Engineer: The surface this nanobody covers is a patch of strands and neighbouring loops on a DUF4222 domain-containing protein from Pantoea, mixing arginines with hydrophobic and aromatic side chains.
The target sequence is: MITVTECQFLDNGERRIYTLTDSSTVVECPRFPGRTRFRFYDSRNRAIYDRSSCTAMKKGVEQFKKMRGIRS
The starting nanobody, numbered sequentially rather than by an antibody scheme, is: QVQLVESGGGLVRTGGSLRLSCAASGSIVYLDEVKWYRQAPGLQREWIATILGGGYTKYASSVEGRFTGSRENEETVYLYLNNLEPEDTAVYYCEVFIPRFAQTYWGQGTQVTVSS

Analyst: Every structure and binding effect we discuss is computed, not measured. Each mutant is compared with the template, the best design so far.

Engineer: Does Phe97→Glu + Pro99→Ile enhance binding?

Analyst: No, predicted binding drops sharply. In the template's CDR3, Phe97 lies against the target's Leu10, Arg15, Ile17 and Val27, and Pro99 against its Val27, Tyr41 and Asn45. The mutant has no reliable placement. Glutamate probably suits this greasy patch poorly, and losing proline may loosen the loop.

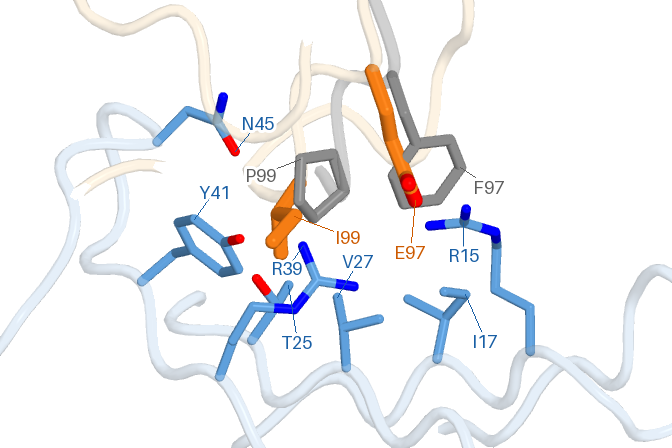
Phe97→Glu + Pro99→Ile laid onto the template's pose near target Arg15, Val27 and Tyr41, with old side chains gray, new ones orange and target residues blue. Dashes in these pictures mark polar contacts in a single prediction; the discussion ignores those that don't recur across predictions.

Engineer: How does binding shift, if at all, with Gly53→Tyr + Tyr56→Ser?

Analyst: It shifts far downward in the prediction. In CDR2, Gly53 grazes the target's Tyr49, while Tyr56 rests on its Pro33 and Thr36. No dependable pose remains. A ring at 53 may crowd the interface, but the two mutations can't be separated.

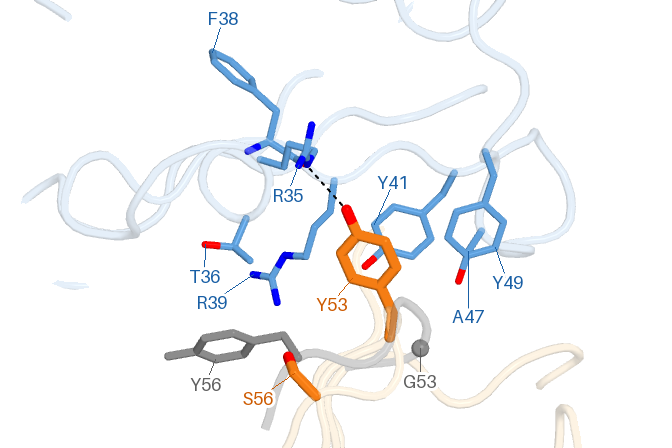
Gly53→Tyr + Tyr56→Ser near target Thr36, Tyr41 and Tyr49.

Engineer: Indicate whether Leu31→Ile + Gln103→Arg raises, lowers or preserves binding.

Analyst: It raises predicted binding, and this mutant becomes the template. Neither position, in CDR1 and CDR3 respectively, touches the target steadily before or after, and the binder's Asp32 loses its salt bridge to target Arg39. The contacts don't explain the gain.

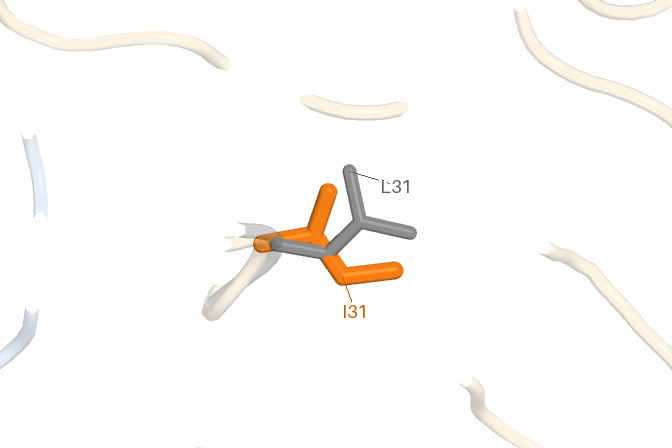
Leu31→Ile, with no target residue close enough to draw.

Engineer: Would you expect Phe97→Arg + Arg100→Ser to help the binder engage?

Analyst: No, it should hinder engagement. Arg97 gains a salt bridge to the target's Asp11, but gives up phenylalanine's hydrophobic contacts and sits against the like-charged Arg15, probably a poor trade. In CDR3, Ser100 still hydrogen-bonds to target Asn45 but loses arginine's bond to the Ser43 backbone.

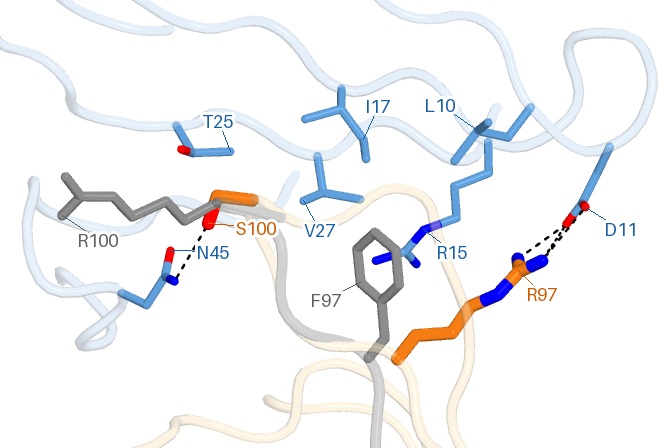
Phe97→Arg + Arg100→Ser near target Asp11, Arg15 and Asn45.

Engineer: Does Asp32→Val + Arg100→Leu enhance binding?

Analyst: No, modelled binding is much weaker. In CDR1, Val32 still touches the target's Tyr41 but cannot make aspartate's hydrogen bond to it. Leu100 keeps a backbone bond to target Asn45 and loses the one to Ser43. The binder's Glu33 also releases target Arg15. These polar losses plausibly outweigh the new contacts nearby.

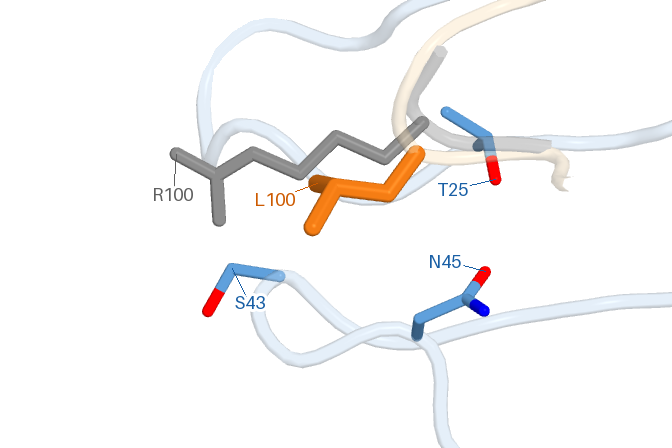
Arg100→Leu near target Thr25, Ser43 and Asn45.

Engineer: Can you tell me how binding shifts with Glu33→Asp + Leu52→Phe?

Analyst: Steeply downward, by prediction. The template's Glu33, in CDR1, forms salt bridges with the target's Arg15 and Arg39, and Leu52, in CDR2, nestles against its Phe32, Thr36 and Arg39. The mutant finds no convincing pose. Aspartate may be too short, phenylalanine too bulky, or both.

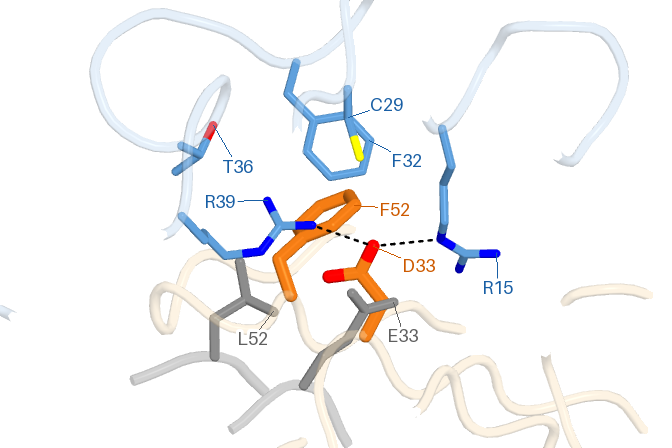
Glu33→Asp + Leu52→Phe near target Arg15, Phe32 and Arg39.

Engineer: Does Glu33→Met + Tyr56→Trp raise, lower or preserve binding?

Analyst: It lowers predicted binding greatly, leaving the placement uncertain. Methionine has glutamate's reach but no charge to pair with the target's arginines, which is a likely cost. Tryptophan also puts a larger ring where Tyr56 meets the target's Pro33 and Thr36.

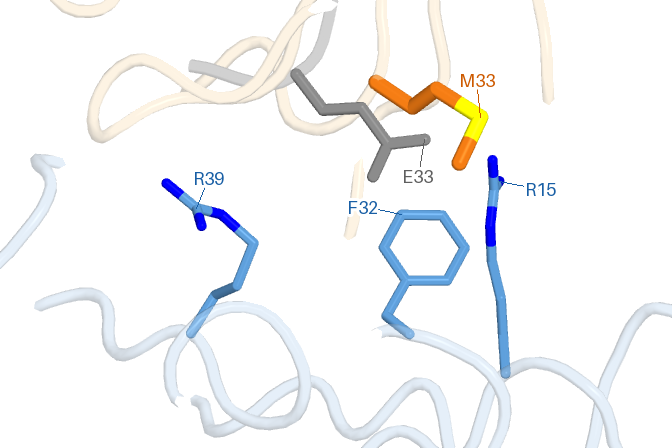
Glu33→Met near target Arg15, Phe32 and Arg39.

Engineer: Would you expect Ile31→Leu + Arg103→Glu to help?

Analyst: No, it should hinder binding. Again neither position holds a steady contact, and the salt bridge from binder Asp32 to target Arg39 returns, so contacts offer no explanation. The template keeps Ile31 and Arg103, though which matters is unresolved.

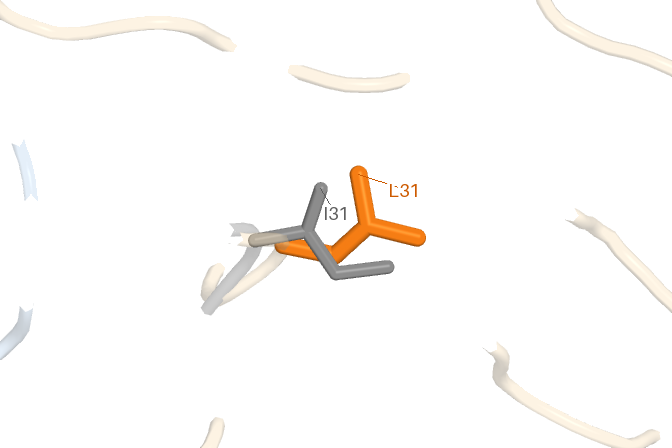
Ile31→Leu, with no target residue near enough to show.

Engineer: Does Val29→Pro + Phe97→Met enhance binding?

Analyst: No, computed binding falls a long way. Met97 keeps the target's Ile17 and Val27 but loses Leu10 and Arg15, suggesting that a flexible hydrophobic chain covers this patch less well than a ring. Position 29 makes no steady contact either way, though proline could distort CDR1.

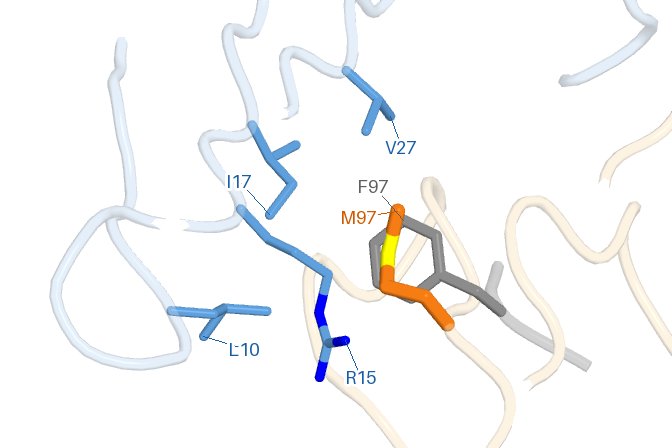
Phe97→Met near target Leu10, Arg15, Ile17 and Val27.

Engineer: Which way does binding shift, if any, with Tyr56→Asp + Ala102→Gly?

Analyst: Far downward in the model, with no trustworthy pose. Aspartate puts a charge where Tyr56 leans on the target's Pro33 and Thr36. Ala102, in CDR3, only brushes the target's Gln8, Leu10 and Ile17, but glycine could make that loop floppier.

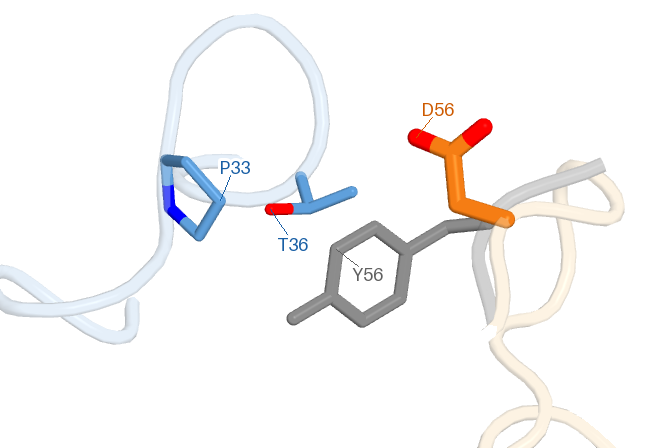
Tyr56→Asp laid onto the template's pose beside target Pro33 and Thr36.

Engineer: Indicate whether Asp32→Trp + Lys35→Gln raises, lowers or preserves binding.

Analyst: It lowers predicted binding severely. Glutamine removes the positive charge that the binder's Lys35 holds near target Arg15, which ought to help, yet no settled pose emerges. I suspect the bulky tryptophan, which replaces an aspartate hydrogen-bonded to target Tyr41.

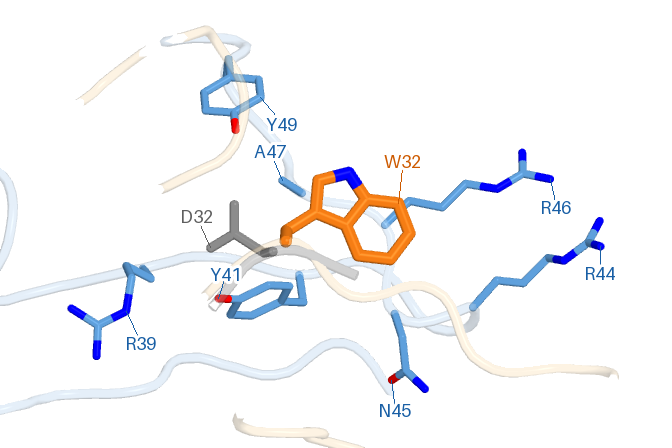
Asp32→Trp near target Arg39, Tyr41 and Asn45.

Engineer: Should Leu52→Tyr + Ala102→Asn help the binder engage?

Analyst: No, it is expected to hinder engagement badly, and the binder cannot be placed with confidence. Tyrosine may overfill leucine's space among the target's Phe32, Thr36 and Arg39. Asparagine also brings a larger, polar group toward the target's Leu10 and Ile17.

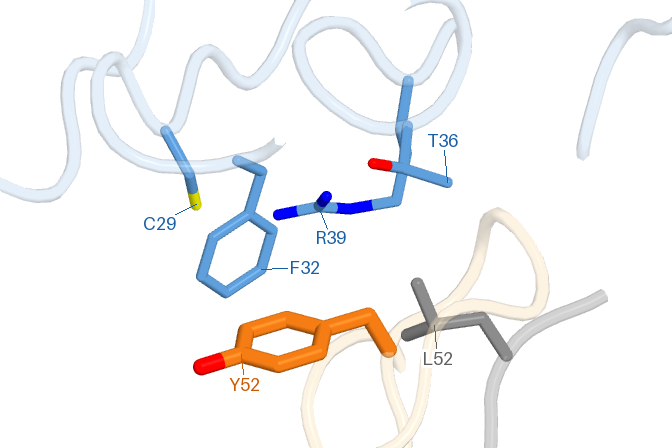
Leu52→Tyr near target Phe32, Thr36 and Arg39.

Engineer: Does Leu52→Trp + Phe97→Gln enhance binding?

Analyst: No, predicted binding is far weaker, without a credible pose. Both hydrophobic contacts change at once: a still larger ring faces the target's Phe32, and a polar amide replaces the ring covering its Leu10, Ile17 and Val27. Either could be responsible.

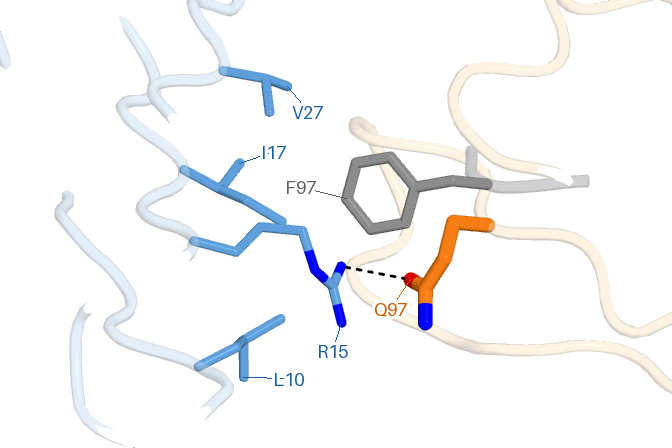
Phe97→Gln near target Leu10, Arg15, Ile17 and Val27.

Engineer: How does binding shift with Glu33→Asp + Pro99→Trp?

Analyst: Sharply downward, as modelled, and the pose is again unresolved. The shorter acid may struggle to span the target's Arg15 and Arg39, while tryptophan needs much more room than Pro99 occupies against its Val27 and Tyr41.

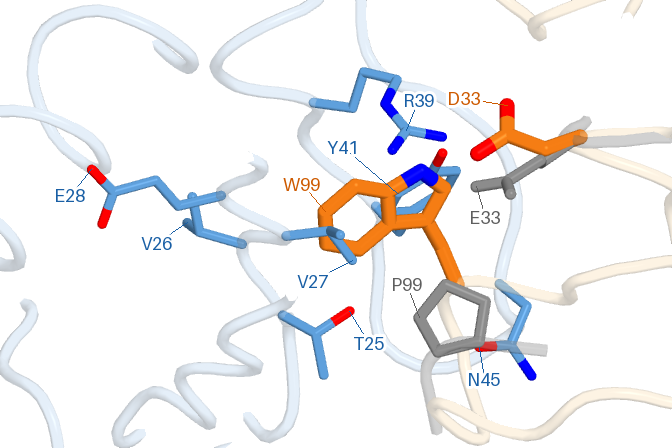
Glu33→Asp + Pro99→Trp laid onto the template's pose near target Val27, Arg39 and Tyr41.

Engineer: Does Leu52→Ile + Tyr56→Gly raise, lower or preserve binding?

Analyst: It roughly preserves predicted binding, and the template stays. Ile52 keeps only the target's Arg39, Gly56 loses its Pro33 and Thr36, and the binder's Tyr30 gains a hydrogen bond to target Arg46. So Tyr56 seems dispensable, at least beside Ile52, and losing its ring may not explain the earlier drops.

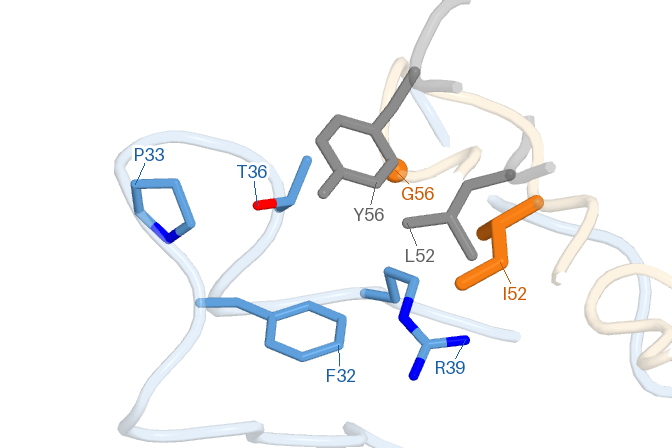
Leu52→Ile + Tyr56→Gly near target Phe32, Pro33, Thr36 and Arg39.

Engineer: Would you expect Tyr30→Ser + Gly53→Asn to help?

Analyst: Yes, it should help, and this becomes the template. In CDR1, Tyr30 leans on the target's Arg46, whereas Ser30 touches its Tyr41 and hydrogen-bonds to the Asn45 backbone. Asn53 adds a hydrogen bond to target Tyr41. Binder Asp32 takes over from Glu33 in pairing with target Arg39. Small polar groups seem to fit here, though neither mutation alone can take the credit.

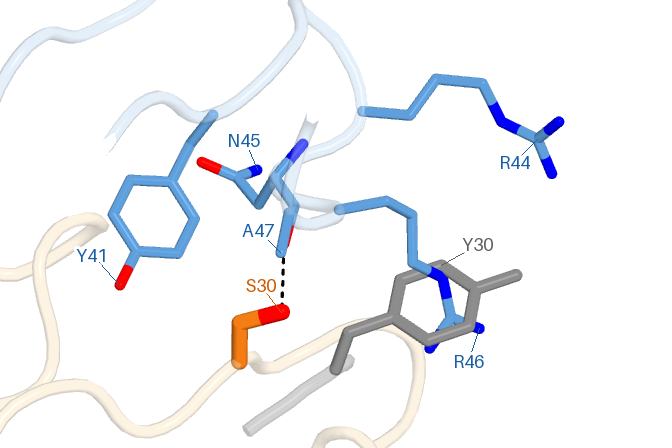
Tyr30→Ser near target Tyr41, Asn45 and Arg46.

Engineer: Does Ser30→Ile + Leu52→Phe enhance binding?

Analyst: No, it greatly reduces predicted binding and leaves no reliable pose. Isoleucine lacks the hydroxyl that serine can offer the target's Asn45 backbone, and phenylalanine again puts a ring where leucine meets its Phe32 and Arg39.

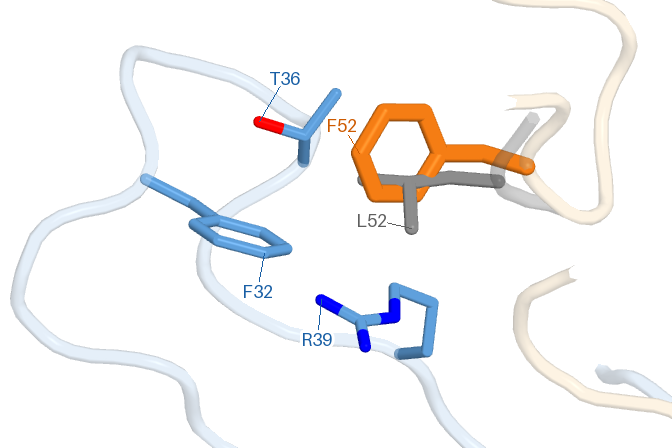
Leu52→Phe near target Phe32, Thr36 and Arg39.

Engineer: Which design comes out best overall?

Analyst: The one carrying Tyr30→Ser + Leu31→Ile + Gly53→Asn + Gln103→Arg. It is predicted to bind far better than the start, with a confidently modelled interface.
Its sequence is: QVQLVESGGGLVRTGGSLRLSCAASGSIVSIDEVKWYRQAPGLQREWIATILNGGYTKYASSVEGRFTGSRENEETVYLYLNNLEPEDTAVYYCEVFIPRFARTYWGQGTQVTVSS

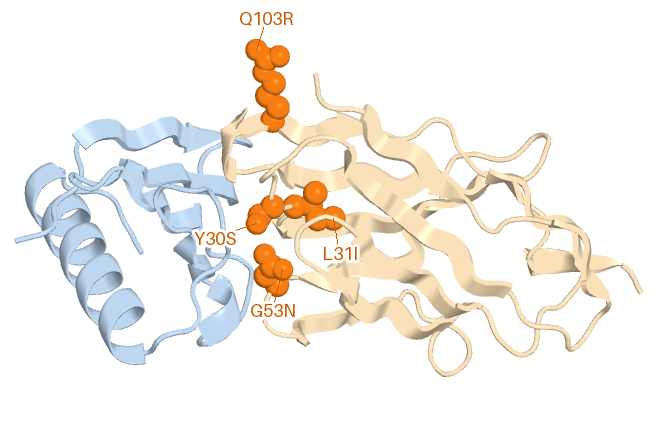
The final complex, with the target pale blue, the binder pale orange and side chains that differ from the start as orange spheres.

Engineer: What does this target want from a binder?

Analyst: The predictions favor acids facing its arginines. In the best design, binder Asp32 pairs with target Arg39, Glu33 with Arg15 and Arg31, and framework Glu75 with Arg46. They also favor small polar side chains around the target's Tyr41, which the binder's Ser30, Asp32 and Asn53 all contact.

For hydrophobic contact, they favor binder Phe97 over the target's Leu10, Ile17 and Val27, compact Pro99 beside it, and leucine or perhaps isoleucine at 52. Binder Arg100, against target Asn45, is worth keeping, as are Ile31 and Arg103, for reasons the contacts don't reveal. Binder Tyr56 looks less essential.

They disfavor aromatic rings at binder position 52, bulk at 32, 53 or 99, shortening or neutralizing Glu33, and replacing Phe97 with a charged, polar or flexible chain. Because every mutant changes two positions, each of these preferences remains an inference.